Side-chain changes in a minibinder against a DUF4351 protein

The starting design is a 66-residue minibinder that lays two helices against a DUF4351 domain-containing protein from an unclassified Picosynechococcus. All structures and binding effects here are computed, and none is measured by experiment.

Target sequence: MAKMHFSSEERPKVKLECLRMIVTLRLDSARIHLLSGFVDTYLRLNMAEQQIFEQELHRIQPQEEAQVLRIVTSWMEEGLQQGRQEGRQEEACKLILRFVQQRFPEQASGFAPQIQALNLTQLEALSDRLFGFESATELETWLRENPTEGNPT

Starting design: DRERRARIDEAIRELAYRIGYRLYPQLREERRERGLNDDDDREIRREAERVAEAFYRRLARAFASR

Backbone model:
């Protein structure tokens, strides 16, 4: 949340005016992206504020509305793409942890942090091998052979 | 009410200058790519402040028409 002292009613109006100014300044695309991204981060809106923003957006001139919508749509597309990637990783991780808890219940808590640190590709590779493991030692060996970056020890 | 208007004016002024100065690193890099020397800091600052003043005037007008 921005540290500026705007009220919940003020924040969406301020955000809209900033975006309108950005689209009227005839900036190149790199500067538009830089400034609009800054505005979005600085003035992150909650659900109620977002509704006010959308109401105000529909009340401006159609040409300006279209340009601002292009910016907002690009943010939404980037967020949806990131959410889909993160959702796939989380679901794969949950399924693998469930299997490990069923197969190796006494060791499962020891493996959980390492499994949670795996990326989607690694989780998929693990799921292909998991049914073939007969002991927790085989899982431990696999994890040692497939280390993660940033996995703290 | 005077406190509310003063709060909003201070807030939009700070926001406007943060927006203008967000451009500073890019403006400096663009000048370096053109071979301009480091003595150009004043011109870079003036350009960032010109953008900030434009945002401030727009925001001030939008909130003054209450």
């Amino acid at each position: 949340m921005a540290k500026m002292h705007f009220s919940s009613e003020e924040r969406p109006k301020v955000k809209l005016e900033c975006l309108r100014m950005i689209v009227t300044l005839r900036l190149d695309s790199a500067r538009i992206h830089l400034l609009s991204g800054f505005v979005d981060t600085y003035l992150r809106l909650n659900m109620a504020e977002q509704q006010i923003f959308e109401q105000e957006l529909h009340r401006i001139q159609p040409q300006e509305e279209a340009q601002v919508l292009r910016i907002v749509t690009s943010w939404m597309e980037e967020g949806l793409q990131q959410g889909r990637q993160e959702g796939r990783q989380e679901e794969a991780c949950k399924l693998i942890l469930r299997f490990v808890q069923q197969r190796f219940p006494e060791q499962a808590s020891g493996f959980a942090p390492q499994i949670q640190a795996l990326n989607l590709t690694q989780l998929e590779a693990l799921s292909d091998r998991l049914f073939g493991f007969e002991s927790a030692t085989e899982l431990e060996t696999w994890l040692r052979e497939n280390p993660t970056e940033g996995n703290p020890t | 009410d005077r406190e509310r208007r003063a709060r909003i004016d201070e807030a939009i002024r700070e926001l406007a200058y943060r927006i203008g100065y967000r451009l500073y690193p890019q403006l400096r890099e663009e000048r370096r790519e053109r071979g301009l020397n480091d003595d150009d800091d004043r011109e870079i600052r003036r350009e960032a402040e010109r953008v900030a003043e434009a945002f401030y005037r727009r925001l001030a007008r939008a909130f003054a028409s209450r």

The binder's first helix runs from the target's Phe6 and Glu10, past its Tyr42, Phe38 and Leu35, to its Arg31. The second covers a target helix from Lys13 to Leu25. Each trial changes the parent, meaning the best binder so far.

1. Binder Leu15 rests against the target's Phe6, Cys18 and Tyr42. What does Leu15Ile do? Prediction: Computed affinity falls, and the parent stays. The variant cannot be placed reliably on the target. Isoleucine branches closer to the backbone and may fit this hydrophobic site less well.

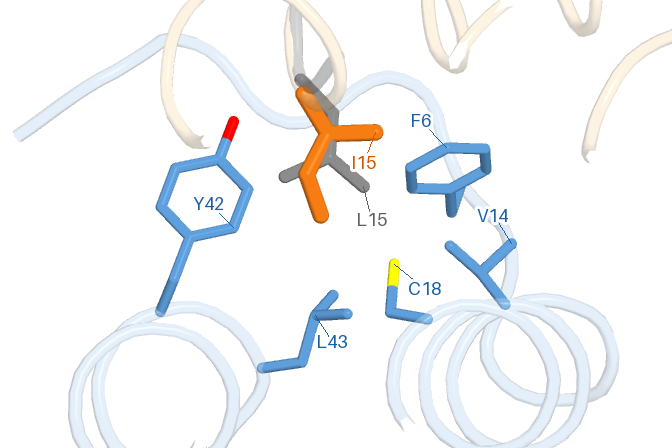
Leu15Ile, with the old side chain gray, the new one orange, and target residues including Phe6, Cys18 and Tyr42 blue. Only one of the repeated predictions is pictured each time, with dashes for its possible hydrogen bonds; the text goes by what most predictions agree on, which may be fewer bonds.

2. Binder Ile8 lies against the target's Glu10. How does Ile8Leu fare? Prediction: Modelled affinity rises, and the change is carried forward. Leu8 meets the target's Phe6, whose ring is probably a better partner for a nonpolar side chain.

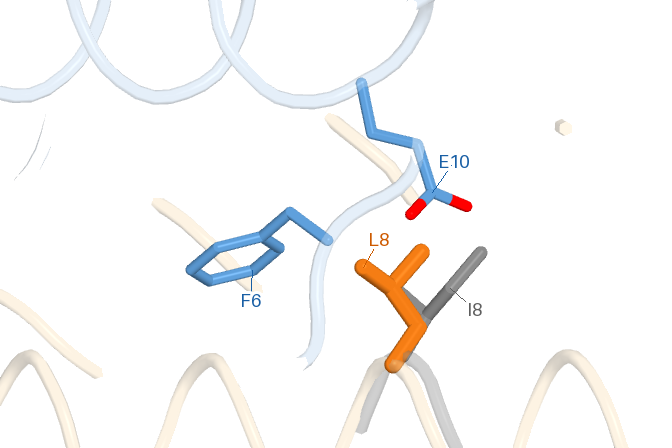
Ile8Leu beside target Phe6 and Glu10.

3. Binder Leu23 touches the target's Arg31 and Leu35. What follows from Leu23Arg? Prediction: The change is predicted to destabilize the complex greatly, and no dependable arrangement emerges. It likely trades a hydrophobic contact for repulsion from target Arg31.

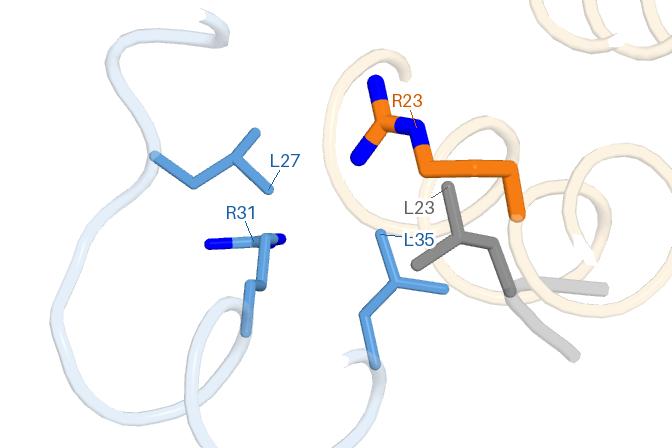
Leu23Arg with target Leu27, Arg31 and Leu35.

4. Binder Glu14 grazes the target's Ala2, while binder Phe63 covers the target's Lys13 and Val14. What do Glu14Met and Phe63Asn do together? Prediction: Expected affinity drops sharply, leaving the binder's position uncertain. Losing the aromatic ring may matter, but this trial cannot separate the changes.

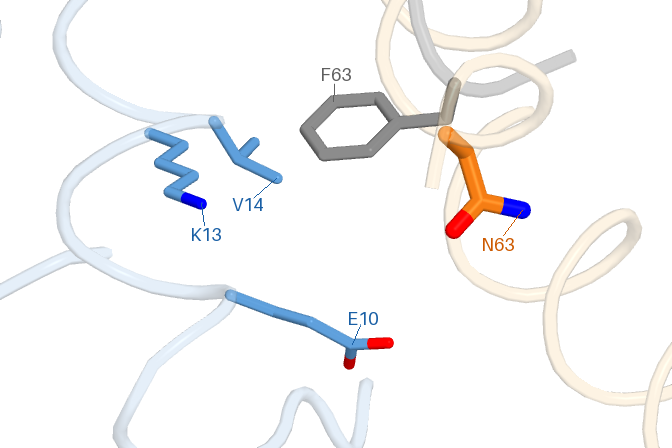
Phe63Asn near target Glu10, Lys13 and Val14.

5. What about Glu14Met alone, replacing the glutamate that grazes target Ala2? Prediction: Computed affinity decreases. Met14 gains contact with the target's Met4, so the contacts do not explain the loss. The steeper fall in trial 4 suggests that Phe63Asn adds a cost of its own.

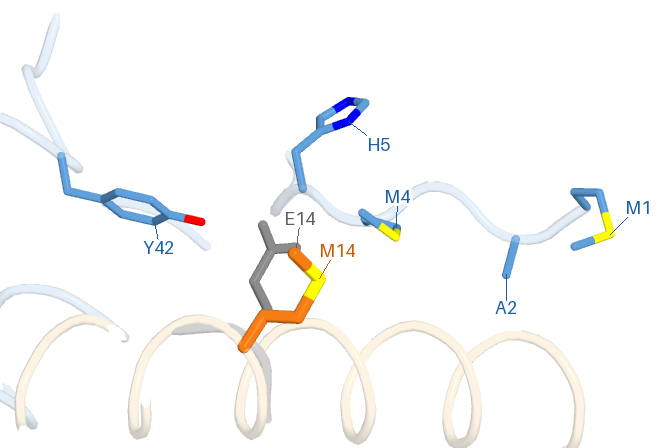
Glu14Met among target residues including Ala2, Met4 and His5.

6. Binder Arg22 lies across the target's Leu34, Leu35 and Phe38. How does Arg22Met fare? Prediction: Modelled affinity falls steeply, with no reliable placement. Although these neighbours are hydrophobic, arginine may suit them by offering a long nonpolar stem while its charged tip stays in water.

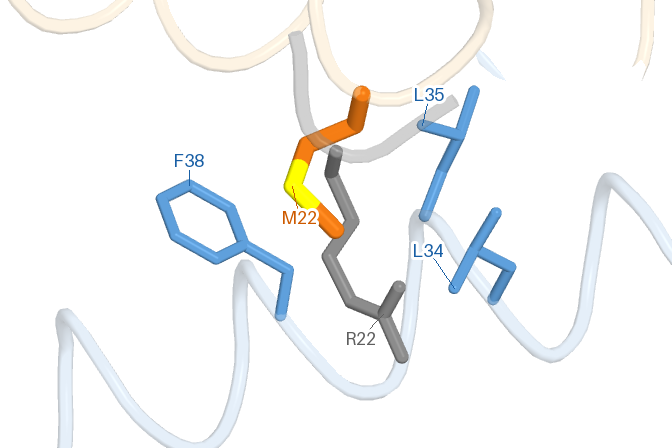
Arg22Met beside target Leu34, Leu35 and Phe38.

7. What does Leu23Glu do where the binder's leucine meets target Arg31 and Leu35? Prediction: Expected affinity decreases greatly, and the binding geometry is unresolved. Both charges fare badly here, which suggests a need for nonpolar contact.

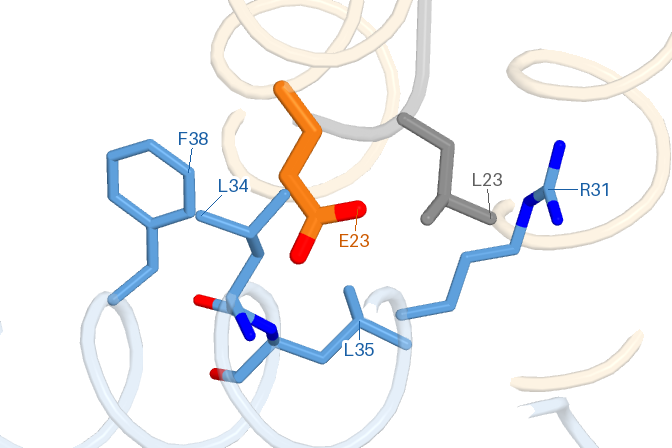
Leu23Glu with target Arg31, Leu34, Leu35 and Phe38.

8. Binder Arg4 now only brushes the target's Glu10, and binder Ala62 touches the target's Glu17. What follows from Arg4Tyr with Ala62Val? Prediction: The pair is predicted to stabilize the complex, and both changes join the parent. Tyr4 hydrogen-bonds to target Glu10, and Val62 keeps the Glu17 contact, perhaps filling the space better. This trial alone credits neither.

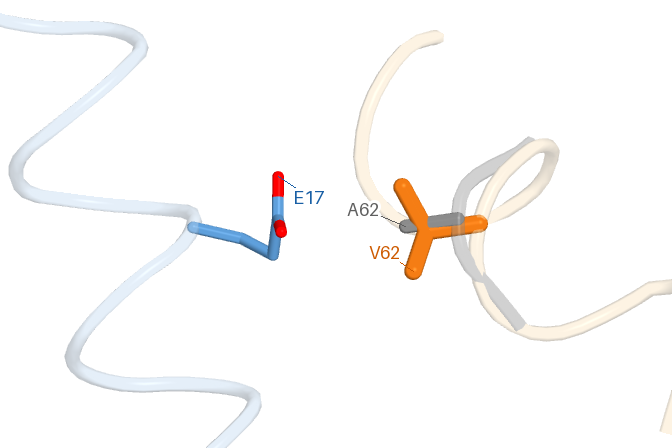
Ala62Val next to target Glu17.

9. Binder Glu14 now grazes target Tyr42, and binder Glu30 forms a salt bridge with target Arg31 near the like-charged target Asp28. What do Glu14Leu and Glu30Lys do? Prediction: Computed affinity falls sharply, and no trustworthy complex is found. Lysine might complement Asp28, but it probably repels Arg31. Either change could contribute.

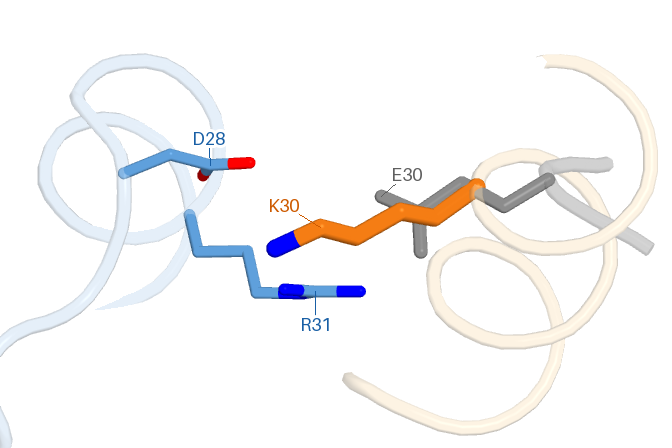
Glu30Lys, overlaid on the parent's pose, with target Asp28 and Arg31.

10. Binder Arg18 lies against the target's Phe38 and Tyr42, while binder Arg66 has no lasting contact. How do Arg18Gln and Arg66Gln fare? Prediction: Modelled affinity decreases greatly. Gln18 keeps Phe38 but loses Tyr42, and Gln66 brushes target Lys13. Binder Leu15 also loses target Cys18, while binder Leu59 gains target Val14. Thinner coverage of the aromatic pair is a plausible cause, though neither change is isolated.

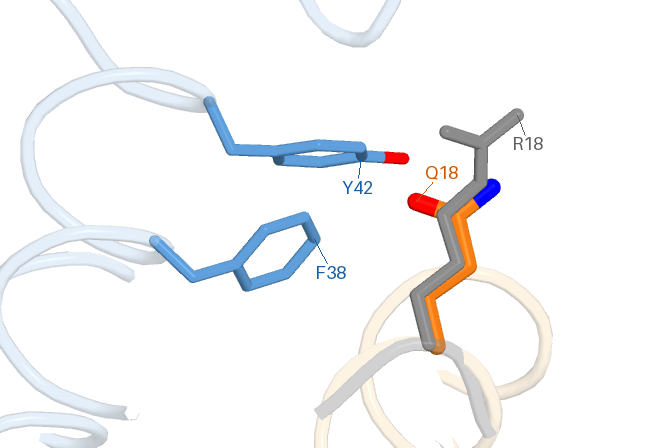
Arg18Gln beside target Phe38 and Tyr42.

11. In this parent, Arg22 contacts the target's Leu35 and Phe38. What does Arg22His do? Prediction: It is predicted to destabilize the complex severely, and the binder cannot be positioned with confidence. Like methionine, histidine may lack the needed combination of reach and charge.

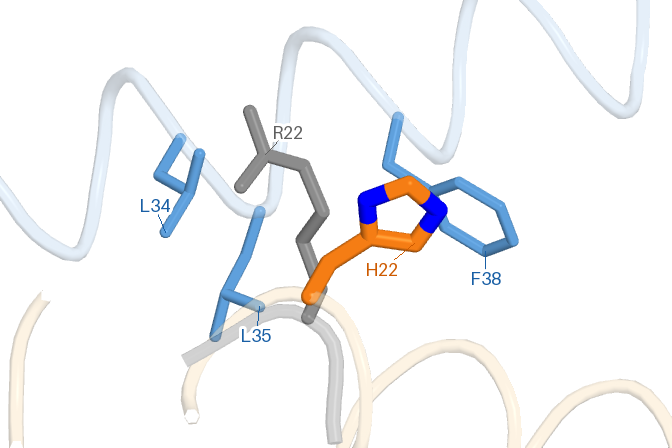
Arg22His with target Leu34, Leu35 and Phe38.

12. Binder Arg34, in the first helix, makes no persistent contact with the target. What follows from Arg34Ala? Prediction: Expected affinity is about the same, and the parent stays. Ala34 is likewise uninvolved, which probably explains the tolerance.

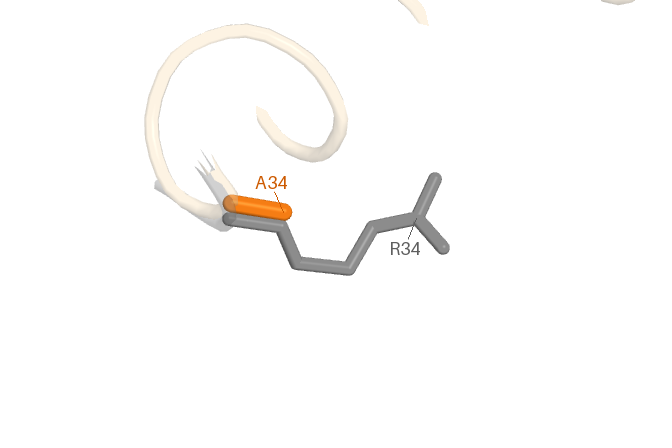
Arg34Ala, with no target residue near enough to draw.

13. Binder Leu23 meets target Arg31 and Leu35, and binder Leu59 meets target Cys18. How do Leu23Trp and Leu59Trp fare together? Prediction: Computed affinity falls a long way, with no dependable placement. Tryptophan is hydrophobic but may be too bulky at one or both sites.

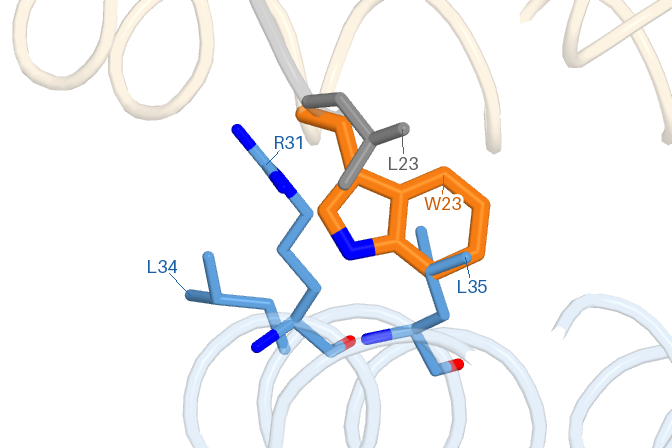
Leu23Trp, overlaid on the parent's pose, with target Arg31, Leu34 and Leu35.

14. Binder Glu30 pairs with the target's Arg31, close to its Asp28. What does Glu30Ser do? Prediction: Modelled affinity decreases sharply, and the arrangement becomes uncertain. Serine removes both the salt bridge and the nearby repulsion, so the bridge appears to matter more.

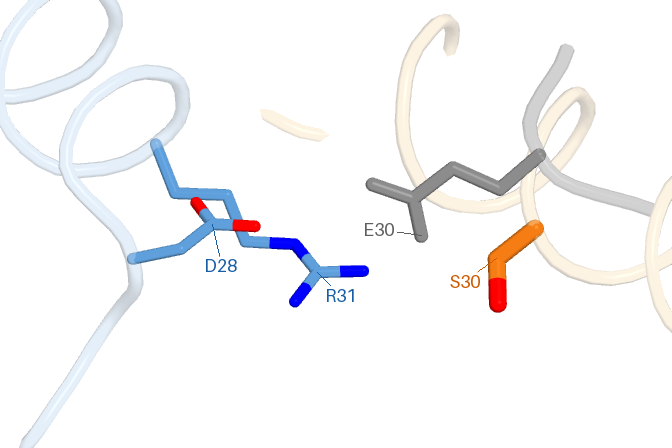
Glu30Ser, overlaid on the parent's pose, with target Asp28 and Arg31.

15. Binder Phe55 nestles among the target's Cys18, Met21, Ile22 and Leu25, and binder Val62 touches target Glu17. What follows from Phe55Met with Val62Glu? Prediction: The pair is predicted to destabilize the complex strongly, and its new contacts cannot be assigned reliably. Methionine may fill the ring's site poorly, Glu62 may repel Glu17, or both.

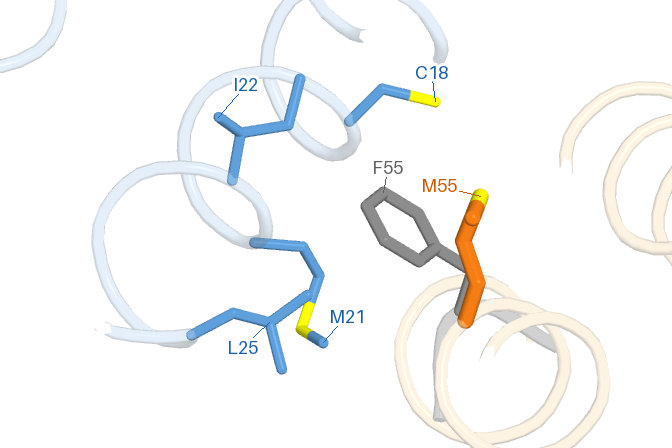
Phe55Met, overlaid on the parent's pose, with target Cys18, Met21, Ile22 and Leu25.

16. Binder Tyr4 hydrogen-bonds to the target's Glu10. What does the reversal Tyr4Arg do? Prediction: Expected affinity holds roughly steady, and the parent keeps Tyr4. Arg4 forms a salt bridge with Glu10, apparently an even trade. This points to Ala62Val as the main source of the gain in trial 8.

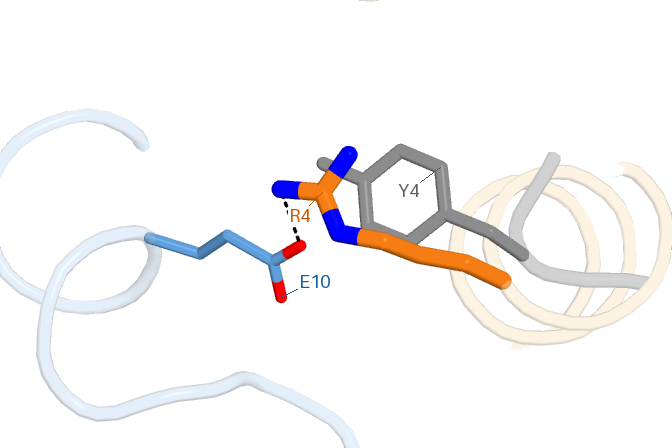
Tyr4Arg next to target Glu10.

17. Binder Leu15 touches target Phe6, Cys18 and Tyr42, and binder Arg22 touches target Leu35 and Phe38. How do Leu15Tyr and Arg22Gly fare? Prediction: Computed affinity falls steeply. Tyr15 adds target Met4, Val14 and Leu43, plus a hydrogen bond to the backbone of target Val39. Binder Leu59 and Phe63 gain target Val14 and Glu10, respectively. However, Gly22 only skims target Leu34 and Phe38, binder Arg18 and Ile19 both lose Phe38, and Ile19 also loses Leu35. These losses may outweigh the gains, though either change could cause them.

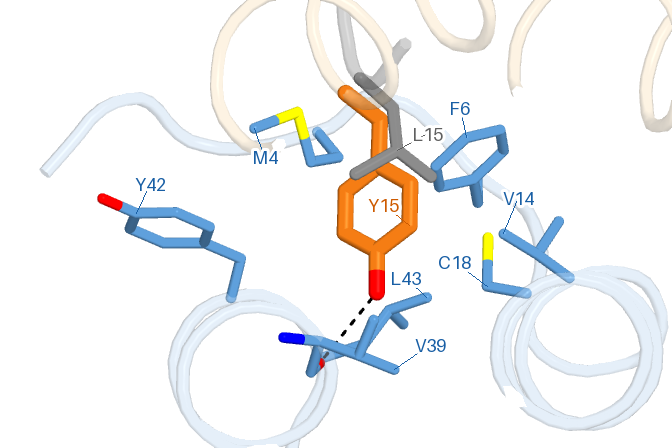
Leu15Tyr among target residues including Phe6, Cys18, Val39 and Tyr42.

18. Binder Ala54, in the second helix, lightly touches the target's Met21. What does Ala54Leu do? Prediction: Modelled affinity increases, and the change is kept. Leu54 brushes target Met21 and Leu25. Binder Arg58 and Leu59 settle against target Glu17, while binder Leu15 loses target Cys18. The larger side chain may extend the hydrophobic contact and shift how the helix sits.

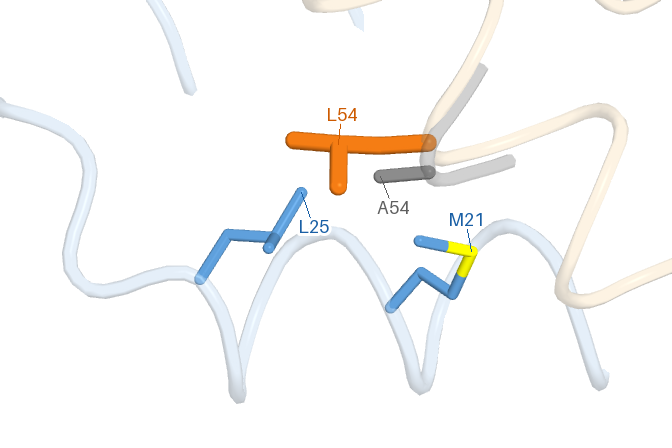
Ala54Leu beside target Met21 and Leu25.

The best design comes from trial 18 and carries Arg4Tyr, Ile8Leu, Ala54Leu and Ala62Val. Its predicted affinity is far above that of the start, and its interface is modelled with confidence.

Final design: DREYRARLDEAIRELAYRIGYRLYPQLREERRERGLNDDDDREIRREAERVAELFYRRLARVFASR

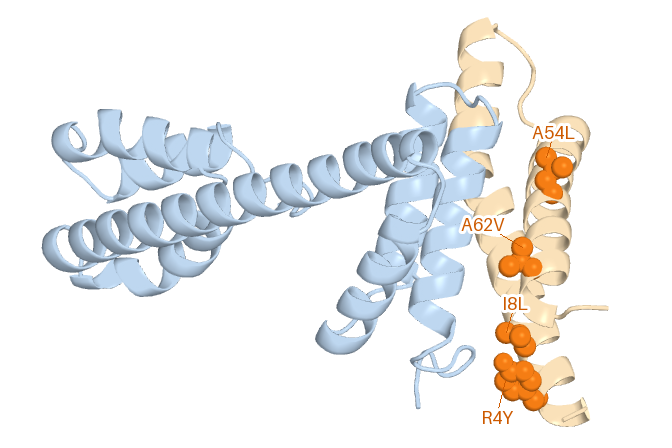
The final complex, with the target pale blue, the binder pale orange, and side chains that differ from the start as orange spheres.

For this target, the predictions favor a closely fitted hydrophobic centre. On the binder's first helix, that means leucines at 8 and 15 against target Phe6, with Ile19 and Leu23 over target Leu35. The long arginines at 18 and 22 appear to secure the area around target Phe38. On the second helix, the favored design places Leu54 and Phe55 by target Met21 and Leu25, Leu59 and Val62 by target Glu17, and Phe63 over target Val14. The evidence for binder positions 18, 55 and 59 comes from paired changes, and Ile19 is untested.

At the ends of the interface, the predictions favor an acidic residue at 30 for target Arg31, and either tyrosine or arginine at 4 for target Glu10. They argue against charge at 23, isoleucine at 15, methionine at 14 and shorter replacements for Arg22, and against gaining contacts elsewhere at the expense of the target's Leu35 and Phe38.